# Reading mutations at a nanobody interface with a tRNA deaminase

The target is a bacterial tRNA(adenine(34)) deaminase, an enzyme that converts adenosine to inosine at the tRNA wobble position. The site spans an exposed strand and the helices on either side of it.

Target sequence: MSDNEFIQQAISLAIDNVKVGGRPFGAVIVNNGQVIASAVNQIITTNDPTAHAELLALREAGKVLGRTKLDDCIVYASGQPCPMCLAAMRMAGISKIFYAYSNEDAEPYGLSTASIAKVLRKEPEQQEGLQFTQIKTEDETQPRLYQFWSKQS

Starting nanobody sequence: DVQLVESGGGSVQAGGSLRLSCAASGRTSGVYYMAWFRQAPGKEREFVVAILLSVGSASYADSVKGRFTISVDNAKDTVYLQMNSLKPEDTAVYYCAAGPSGSLNFDNYAYWGLGTQVTVSS

Co-folded model of the target and the binder:
């Protein structure tokens, strides 16, 4: 199966989701040329603001493969991944991501995430509307929590 | 609520063929995938094939590639599994599954049939 065939599956999932009142987002995850997991956006049905198609598919791929390192997987998304989903993919080690509709394509329909992506390129302390504060303890010249963790391994 | 009913199981000699059916009924509007899993005695439930109903694109387990073919009759909300070149190792209860997501993991599927027995004798 080709990249074009996998992207068409992601689009078809998005269409299926729209037909039942969902948002127009689908994702397919491929390992060794085989689809191992797929999902649609479920924000509306779950009230979970993280229930994006890509994120749900990543969680399922980890369960299927029994690991959190997914660097041998390819993601196909109907829409350009938002910053949350992209970060999740990068933390999982994914380096190949295909999408059909760009943020520019999505903008007239109110479906672009370009504005939040722009905000997130600033350091957290410089982001408007965000209080971002470290609370230091008086004895933390060394991070006791991370020292404890390192001694357990 | 979705009900799945499998049929077409039976006994056959090695090298033979069988065709399984799974008919879906009820509130199927959120069902995008149907799948077959199988379970041999004393073994865990194993993925066989999944199909995206709207496109007809299928993903097969390596152990059945080239021998098994899944097809869809959307007018009847039914999938068929054509099983050719059957081996004794294919002996199992075959379960139909359905849900909004495709996965090799059986826990992903929301709806299940009761299963149909396939027995392949050498």
């Amino acid at each position: 199966m080709s990249d074009n065939e996998f992207i068409q599956q992601a689009i078809s999932l998005a269409i299926d989701n729209v037909k039942v009142g969902g948002r127009p987002f689908g994702a397919v995850i491929v390992n060794n040329g085989q689809v191992i997991a797929s999902a649609v956006n479920q924000i509306i049905t779950t009230n979970d603001p993280t229930a994006h198609a890509e994120l749900l598919a990543l969680r399922e791929a980890g369960k299927v493969l029994g690991r959190t390192k997914l660097d041998d997987c390819i993601v196909y998304a109907s829409g350009q991944p938002c910053p949350m989903c992209l970060a999740a993919m990068r933390m999982a080690g994914i380096s190949k991501i295909f999408y059909a509709y760009s943020n520019e394509d999505a903008e007239p329909y109110g479906l672009s995430t370009a504005s939040i992506a722009k905000v997130l390129r600033k350091e957290p302390e410089q982001q408007e509307g965000l209080q971002f504060t470290q609370i230091k303890t008086e004895d933390e010249t060394q991070p006791r929590l991370y020292q404890f963790w390192s001694k357990q391994s | 609520d979705v009900q799945l009913v499998e049929s077409g199981g039976g006994s056959v000699q090695a090298g033979g063929s069988l065709r399984l059916s799974c008919a879906a009924s009820g509130r199927t509007s959120g069902v995008y995938y149907m799948a077959w899993f199988r379970q041999a005695p004393g073994k865990e439930r194993e993925f066989v094939v999944a199909i995206l109903l709207s496109v007809g694109s299928a993903s097969y387990a390596d152990s059945v590639k080239g021998r098994f073919t899944i097809s869809v009759d959307n007018a009847k909300d039914t999938v068929y599994l054509q099983m050719n070149s059957l081996k004794p190792e294919d002996t199992a209860v075959y379960y139909c599954a359905a849900g909004p997501s495709g996965s090799l993991n059986f826990d992903n599927y929301a709806y299940w049939g009761l299963g149909t027995q396939v027995t392949v004798s050498s």

All structures and binding effects described here are predicted by computation rather than measured in a laboratory. Residues are numbered sequentially along each chain, not by an antibody scheme.

Each step mutates the nanobody and is compared with the parent sequence, the best design so far. Mutations carry forward only where stated.

## Step 1: Y32→N, P100→R and L104→E

What happens when polar side chains replace these CDR1 and CDR3 residues?

Result: Predicted affinity falls sharply. In the parent sequence, Y32 rests against target L13, D16 and V40 and hydrogen-bonds to N17, P100 grazes target L13, and L104 covers target I36 and V64. The variant has no reliable pose. Glutamate plausibly suits that hydrophobic patch poorly, but no mutation can be singled out.

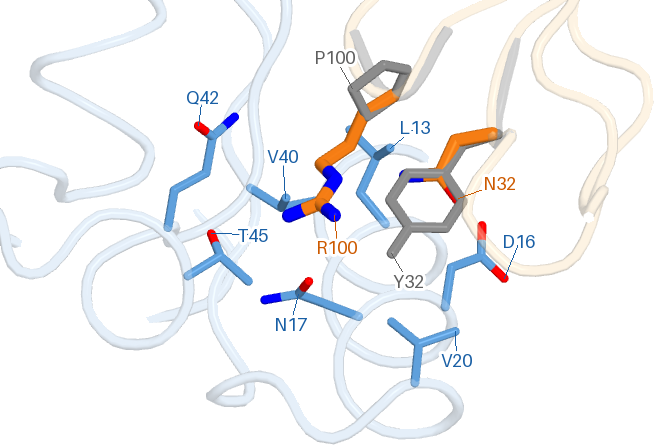
Y32→N and P100→R overlaid on the parent pose near target L13, D16 and V40, with old side chains gray, new ones orange and target residues blue. These views use one predicted model apiece and draw its polar contacts as dashes; the text counts only contacts that most of the models share.

## Step 2: S29→W and L104→W

How do tryptophans fare in CDR1 and CDR3?

Result: The pair is predicted to destabilize the complex greatly. W29 packs against target V20, which serine only brushes. W104 retains leucine's contacts and adds a hydrogen bond to the target V35 backbone. However, binder S59 loses its bond to target Q34, and binder G102 its backbone pairing with target S38. The added bulk may disturb alignment along the strand.

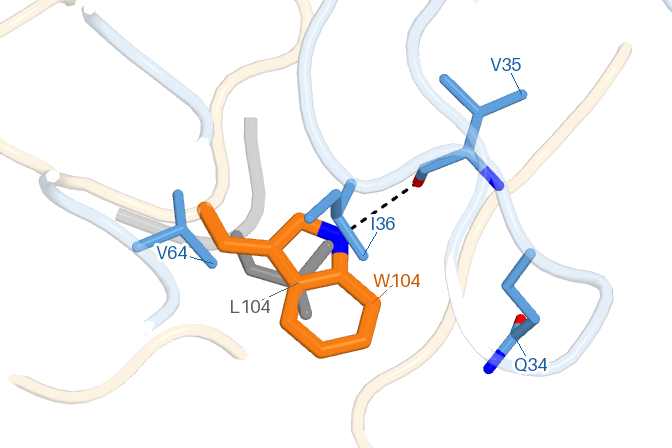
L104→W beside target Q34, V35, I36 and V64.

## Step 3: S29→F, Y32→R and N105→L

What follows from changing two CDR1 residues and placing leucine in CDR3?

Result: Predicted binding is reduced. F29, like serine, hardly reaches target V20, and R32 keeps tyrosine's contacts except with target L13. L105 packs against target K63 and V64, which asparagine only skims. Elsewhere, binder S101 loses its bond to target S38, while target E60 loses contact with binder N108 and lies near acidic binder D107. These costs may outweigh the new packing.

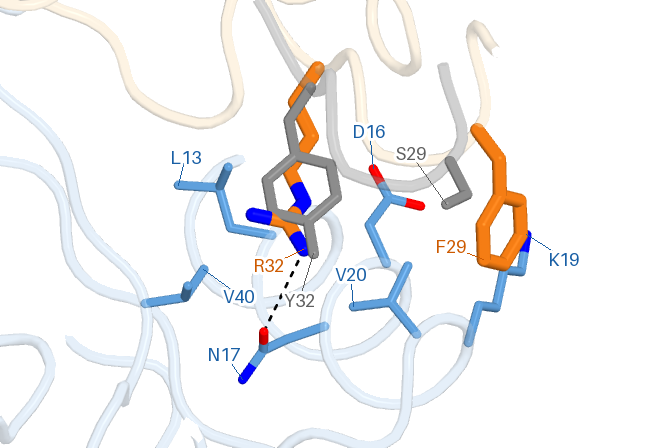
Y32→R and S29→F near target L13, D16, N17, V20 and V40.

## Step 4: Y33→Q and S103→E

What is the effect of glutamine in CDR1 with glutamate in CDR3?

Result: The combination is predicted to be severely damaging, and no dependable pose emerges. The parent's Y33 contacts target L13 and hydrogen-bonds to target S38, while its S103 hydrogen-bonds to target E60. Losing the ring, bringing two acids together, or both could be responsible.

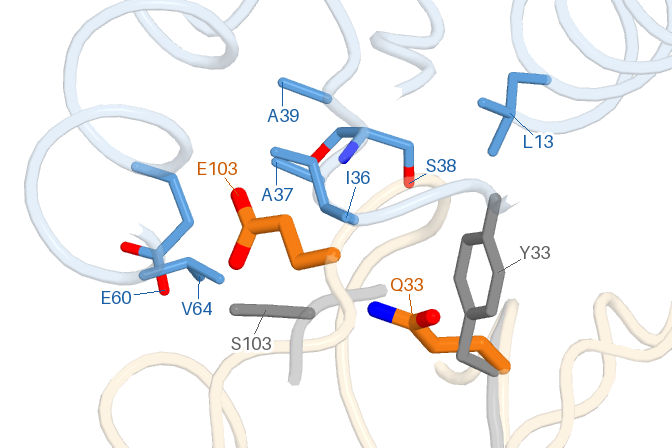
S103→E and Y33→Q overlaid on the parent pose near target L13, S38 and E60.

## Step 5: A58→I and P100→F

How does the complex respond to larger hydrophobic residues in CDR2 and CDR3?

Result: Predicted affinity falls steeply, and the variant cannot be placed with confidence. Binder A58 and P100 only graze target M1 and L13, respectively, so their contacts do not explain the loss. Proline may help shape CDR3.

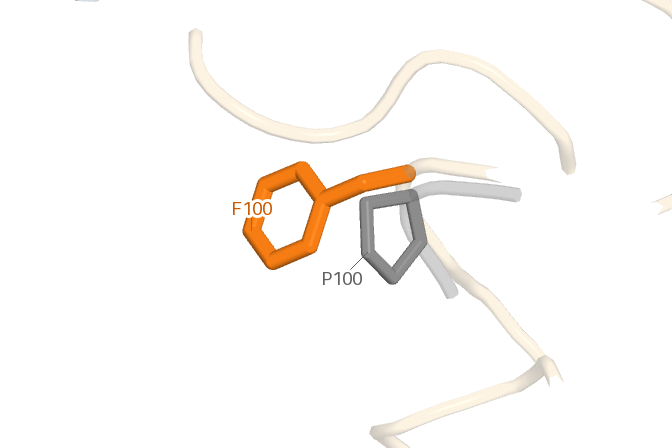
P100→F, with no target residue close enough to be drawn.

## Step 6: S59→D

What does aspartate do at this CDR2 position?

Result: It is expected to reduce affinity greatly, leaving the pose uncertain. S59 hydrogen-bonds to target Q34 and the V35 backbone. Aspartate adds charge and lacks serine's hydroxyl donor, which may make it a poor fit against the strand.

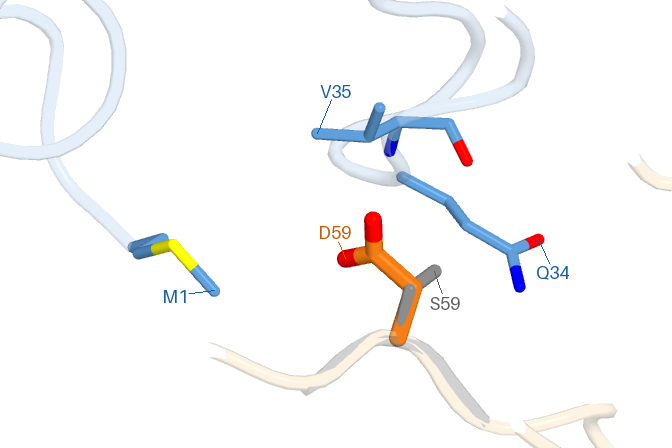
S59→D overlaid on the parent pose near target M1, Q34 and V35.

## Step 7: G102→S, S103→R and N105→Y

What comes of enlarging three CDR3 residues?

Result: Predicted binding is greatly reduced, with no reliable pose. In the parent sequence, G102 pairs with the target S38 backbone, S103 bonds to target E60, and N105 makes only glancing contact. Arginine could complement E60's charge but may not fit in serine's space, although its effect is not isolated.

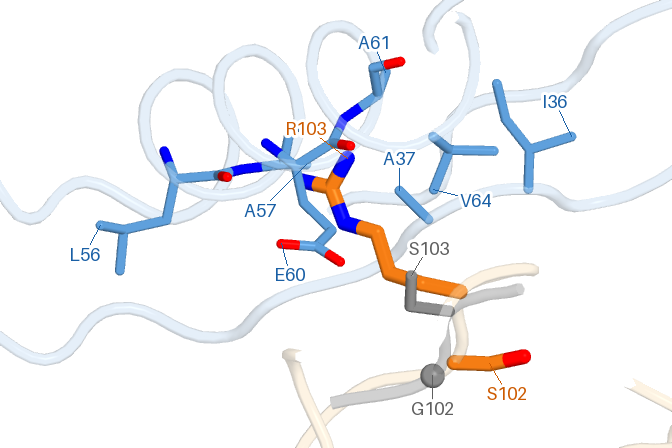
S103→R and G102→S overlaid on the parent pose near target I36, A37, E60 and V64.

## Step 8: N105→Q

Does lengthening this CDR3 amide by one carbon matter?

Result: The mutation is predicted to destabilize the complex strongly. Unlike asparagine, glutamine packs against target K63 and V64 and hydrogen-bonds to the K63 backbone. Binder D107 also comes close to target E60. That repulsion may contribute, but the contacts do not readily explain so large a loss.

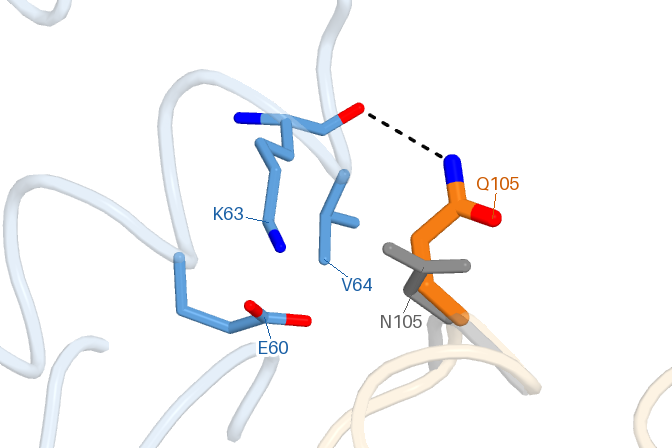
N105→Q beside target E60, K63 and V64.

## Step 9: S29→A and Y32→N

How do two smaller CDR1 side chains fare?

Result: Predicted affinity rises, and both mutations enter the parent sequence. A29, like serine, just brushes target V20. N32 still packs against target L13 and D16 but gives up tyrosine's contacts with N17 and V40, and binder S59 loses its bond to target Q34. These contacts do not explain the gain, and neither mutation can be credited alone.

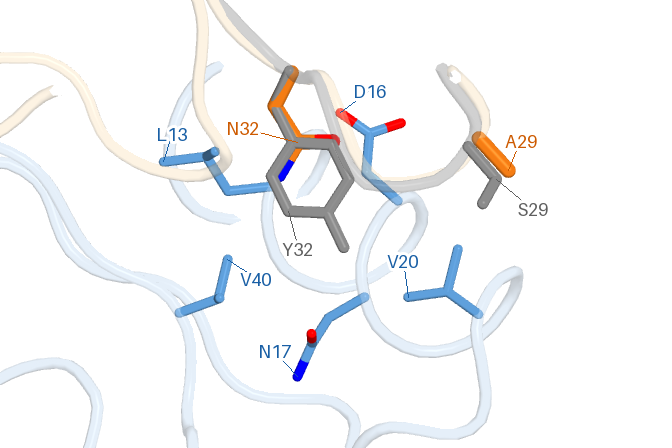
Y32→N and S29→A near target L13, D16, N17, V20 and V40.

## Step 10: S101→G and S103→D

What happens when two CDR3 serines become glycine and aspartate?

Result: The pair is predicted to be highly damaging, and the pose is unresolved. The parent's S101 hydrogen-bonds to the target S38 backbone, and its S103 to target E60. Glycine removes a hydroxyl and may loosen the loop, while aspartate probably repels E60.

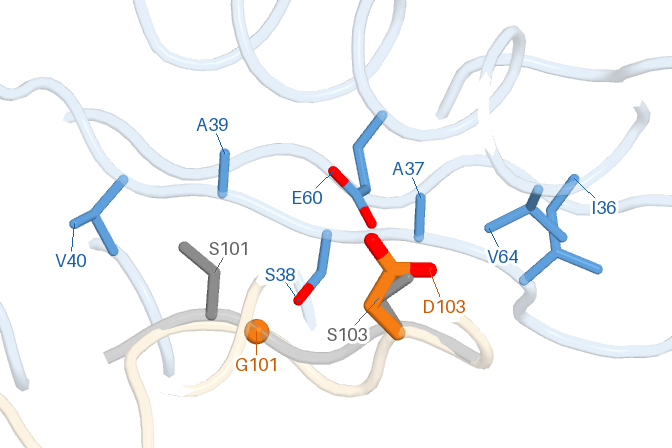
S103→D and S101→G overlaid on the parent pose near target S38 and E60.

## Step 11: N32→F

What does phenylalanine do at this CDR1 position?

Result: It is expected to enhance affinity and is carried forward. F32 keeps asparagine's packing against target L13 and D16 and extends it to N17, V20 and V40. Binder S59 also regains its bond to target Q34. A nonpolar ring probably covers the patch's leucine and valines better than a small amide does.

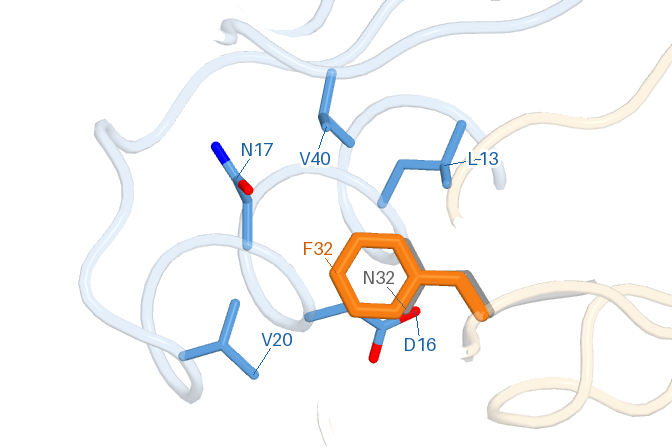
N32→F among target L13, D16, N17, V20 and V40.

## Step 12: S101→L and L104→N

What if one CDR3 position turns hydrophobic and another polar?

Result: Predicted affinity falls heavily, and no trustworthy pose is found. L101 cannot make serine's side-chain bond to the target S38 backbone, and N104 puts an amide where leucine covers target I36 and V64. Either mismatch could account for the loss.

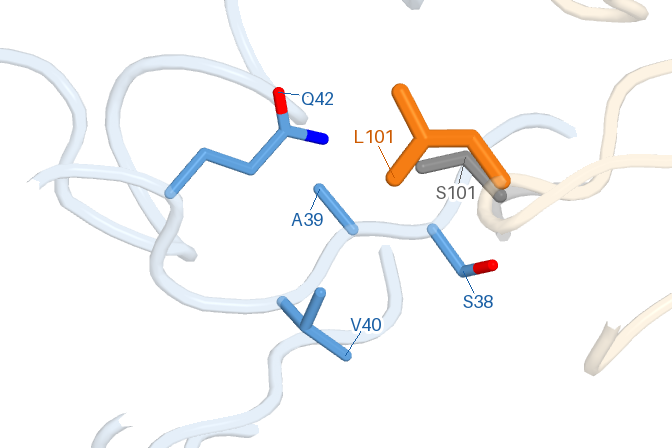
S101→L overlaid on the parent pose near target S38, A39, V40 and Q42.

## Step 13: S57→F, G102→S and N105→R

How does a CDR2 aromatic combine with serine and arginine in CDR3?

Result: Predicted binding is improved, and all three mutations join the parent sequence. F57 adds target Q8 to serine's contact with Q9, and S102 preserves glycine's backbone bonds to target S38. N105, which by now hydrogen-bonds to target E60, gives way to an arginine that forms a salt bridge with it and packs against target K63 and V64, despite K63's like charge.

Binder V55 and L104 gain packing against target S12 and Q34, respectively, while binder L52 leaves target Q9 and binder S59 loses its strand bonds. The new packing and charge pairing plausibly outweigh these losses, but individual contributions are unknown.

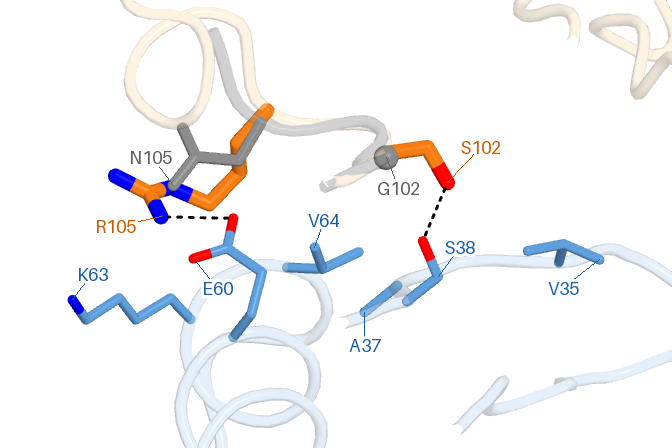
N105→R and G102→S near target S38, E60, K63 and V64.

## Step 14: S103→N

What is the effect of exchanging this CDR3 hydroxyl for an amide?

Result: Predicted binding is sharply reduced, with no dependable pose. Serine both packs against and hydrogen-bonds to target E60. Asparagine can also donate hydrogen bonds, so its size or geometry may be the obstacle.

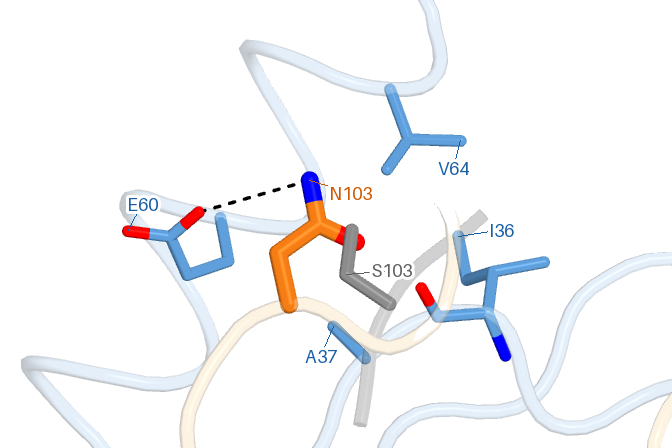
S103→N near target I36, A37, E60 and V64.

## Step 15: S103→A

How does alanine fare at the same position?

Result: It is predicted to destabilize the complex greatly. A103 still touches target E60 but cannot make serine's hydrogen bond. Binder R105 loses its salt bridge to E60 and its charge proximity to target K63, while binder D107 approaches E60. The hydroxyl appears to help organize this polar network.

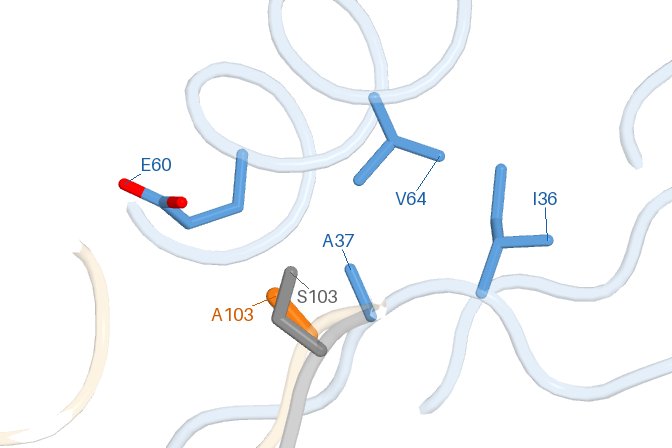
S103→A near target I36, A37, E60 and V64.

## Step 16: L104→S

What follows when this CDR3 leucine becomes serine?

Result: Predicted affinity falls. Leucine packs against target Q34, I36 and V64 and pairs with the I36 backbone, whereas serine only skims I36 and V64. The backbone bond disappears too, suggesting that side-chain packing holds the loop against the strand.

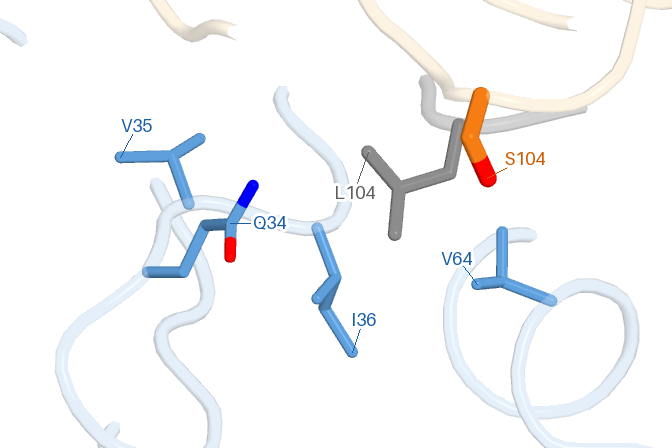
L104→S beside target Q34, V35, I36 and V64.

## The resulting design

The best design comes from step 13 and carries S29→A, Y32→F, S57→F, G102→S and N105→R. Its predicted binding is greatly improved over the start, and its interface is modelled with confidence.

Final sequence: DVQLVESGGGSVQAGGSLRLSCAASGRTAGVFYMAWFRQAPGKEREFVVAILLSVGFASYADSVKGRFTISVDNAKDTVYLQMNSLKPEDTAVYYCAAGPSSSLRFDNYAYWGLGTQVTVSS

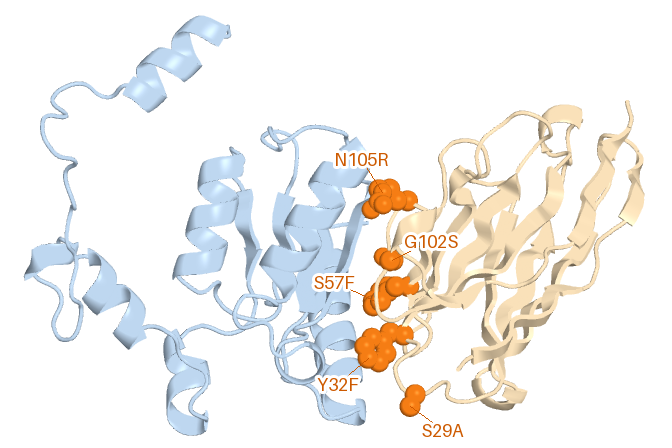
The whole final complex, with the target pale blue, the binder pale orange and side chains that differ from the start as orange spheres.

## What this target wants from a binder

The predictions favor a CDR3 whose backbone pairs with target S38 and I36 through positions 102 and 104. They favor serine at 103, offering a small hydroxyl to target E60, and leucine at 104, covering target I36 and V64. Arginine at 105 adds a salt bridge to E60, although its support comes only from a combined step.

In CDR1, the favored arrangement has phenylalanine at 32 over target L13, V20 and V40, with binder Y33 bonded to target S38. In CDR2, the best design has S54 bonded to target D16 and F57 against target Q8 and Q9, though neither is tested alone.

The predictions argue against replacing binder S103, and against aspartate at 59, serine at 104 or glutamine at 105. Variants that alter binder P100 or S101, or bring binder D107 near target E60, also fare poorly, though those causes are not isolated. Added contacts alone do not ensure higher predicted affinity.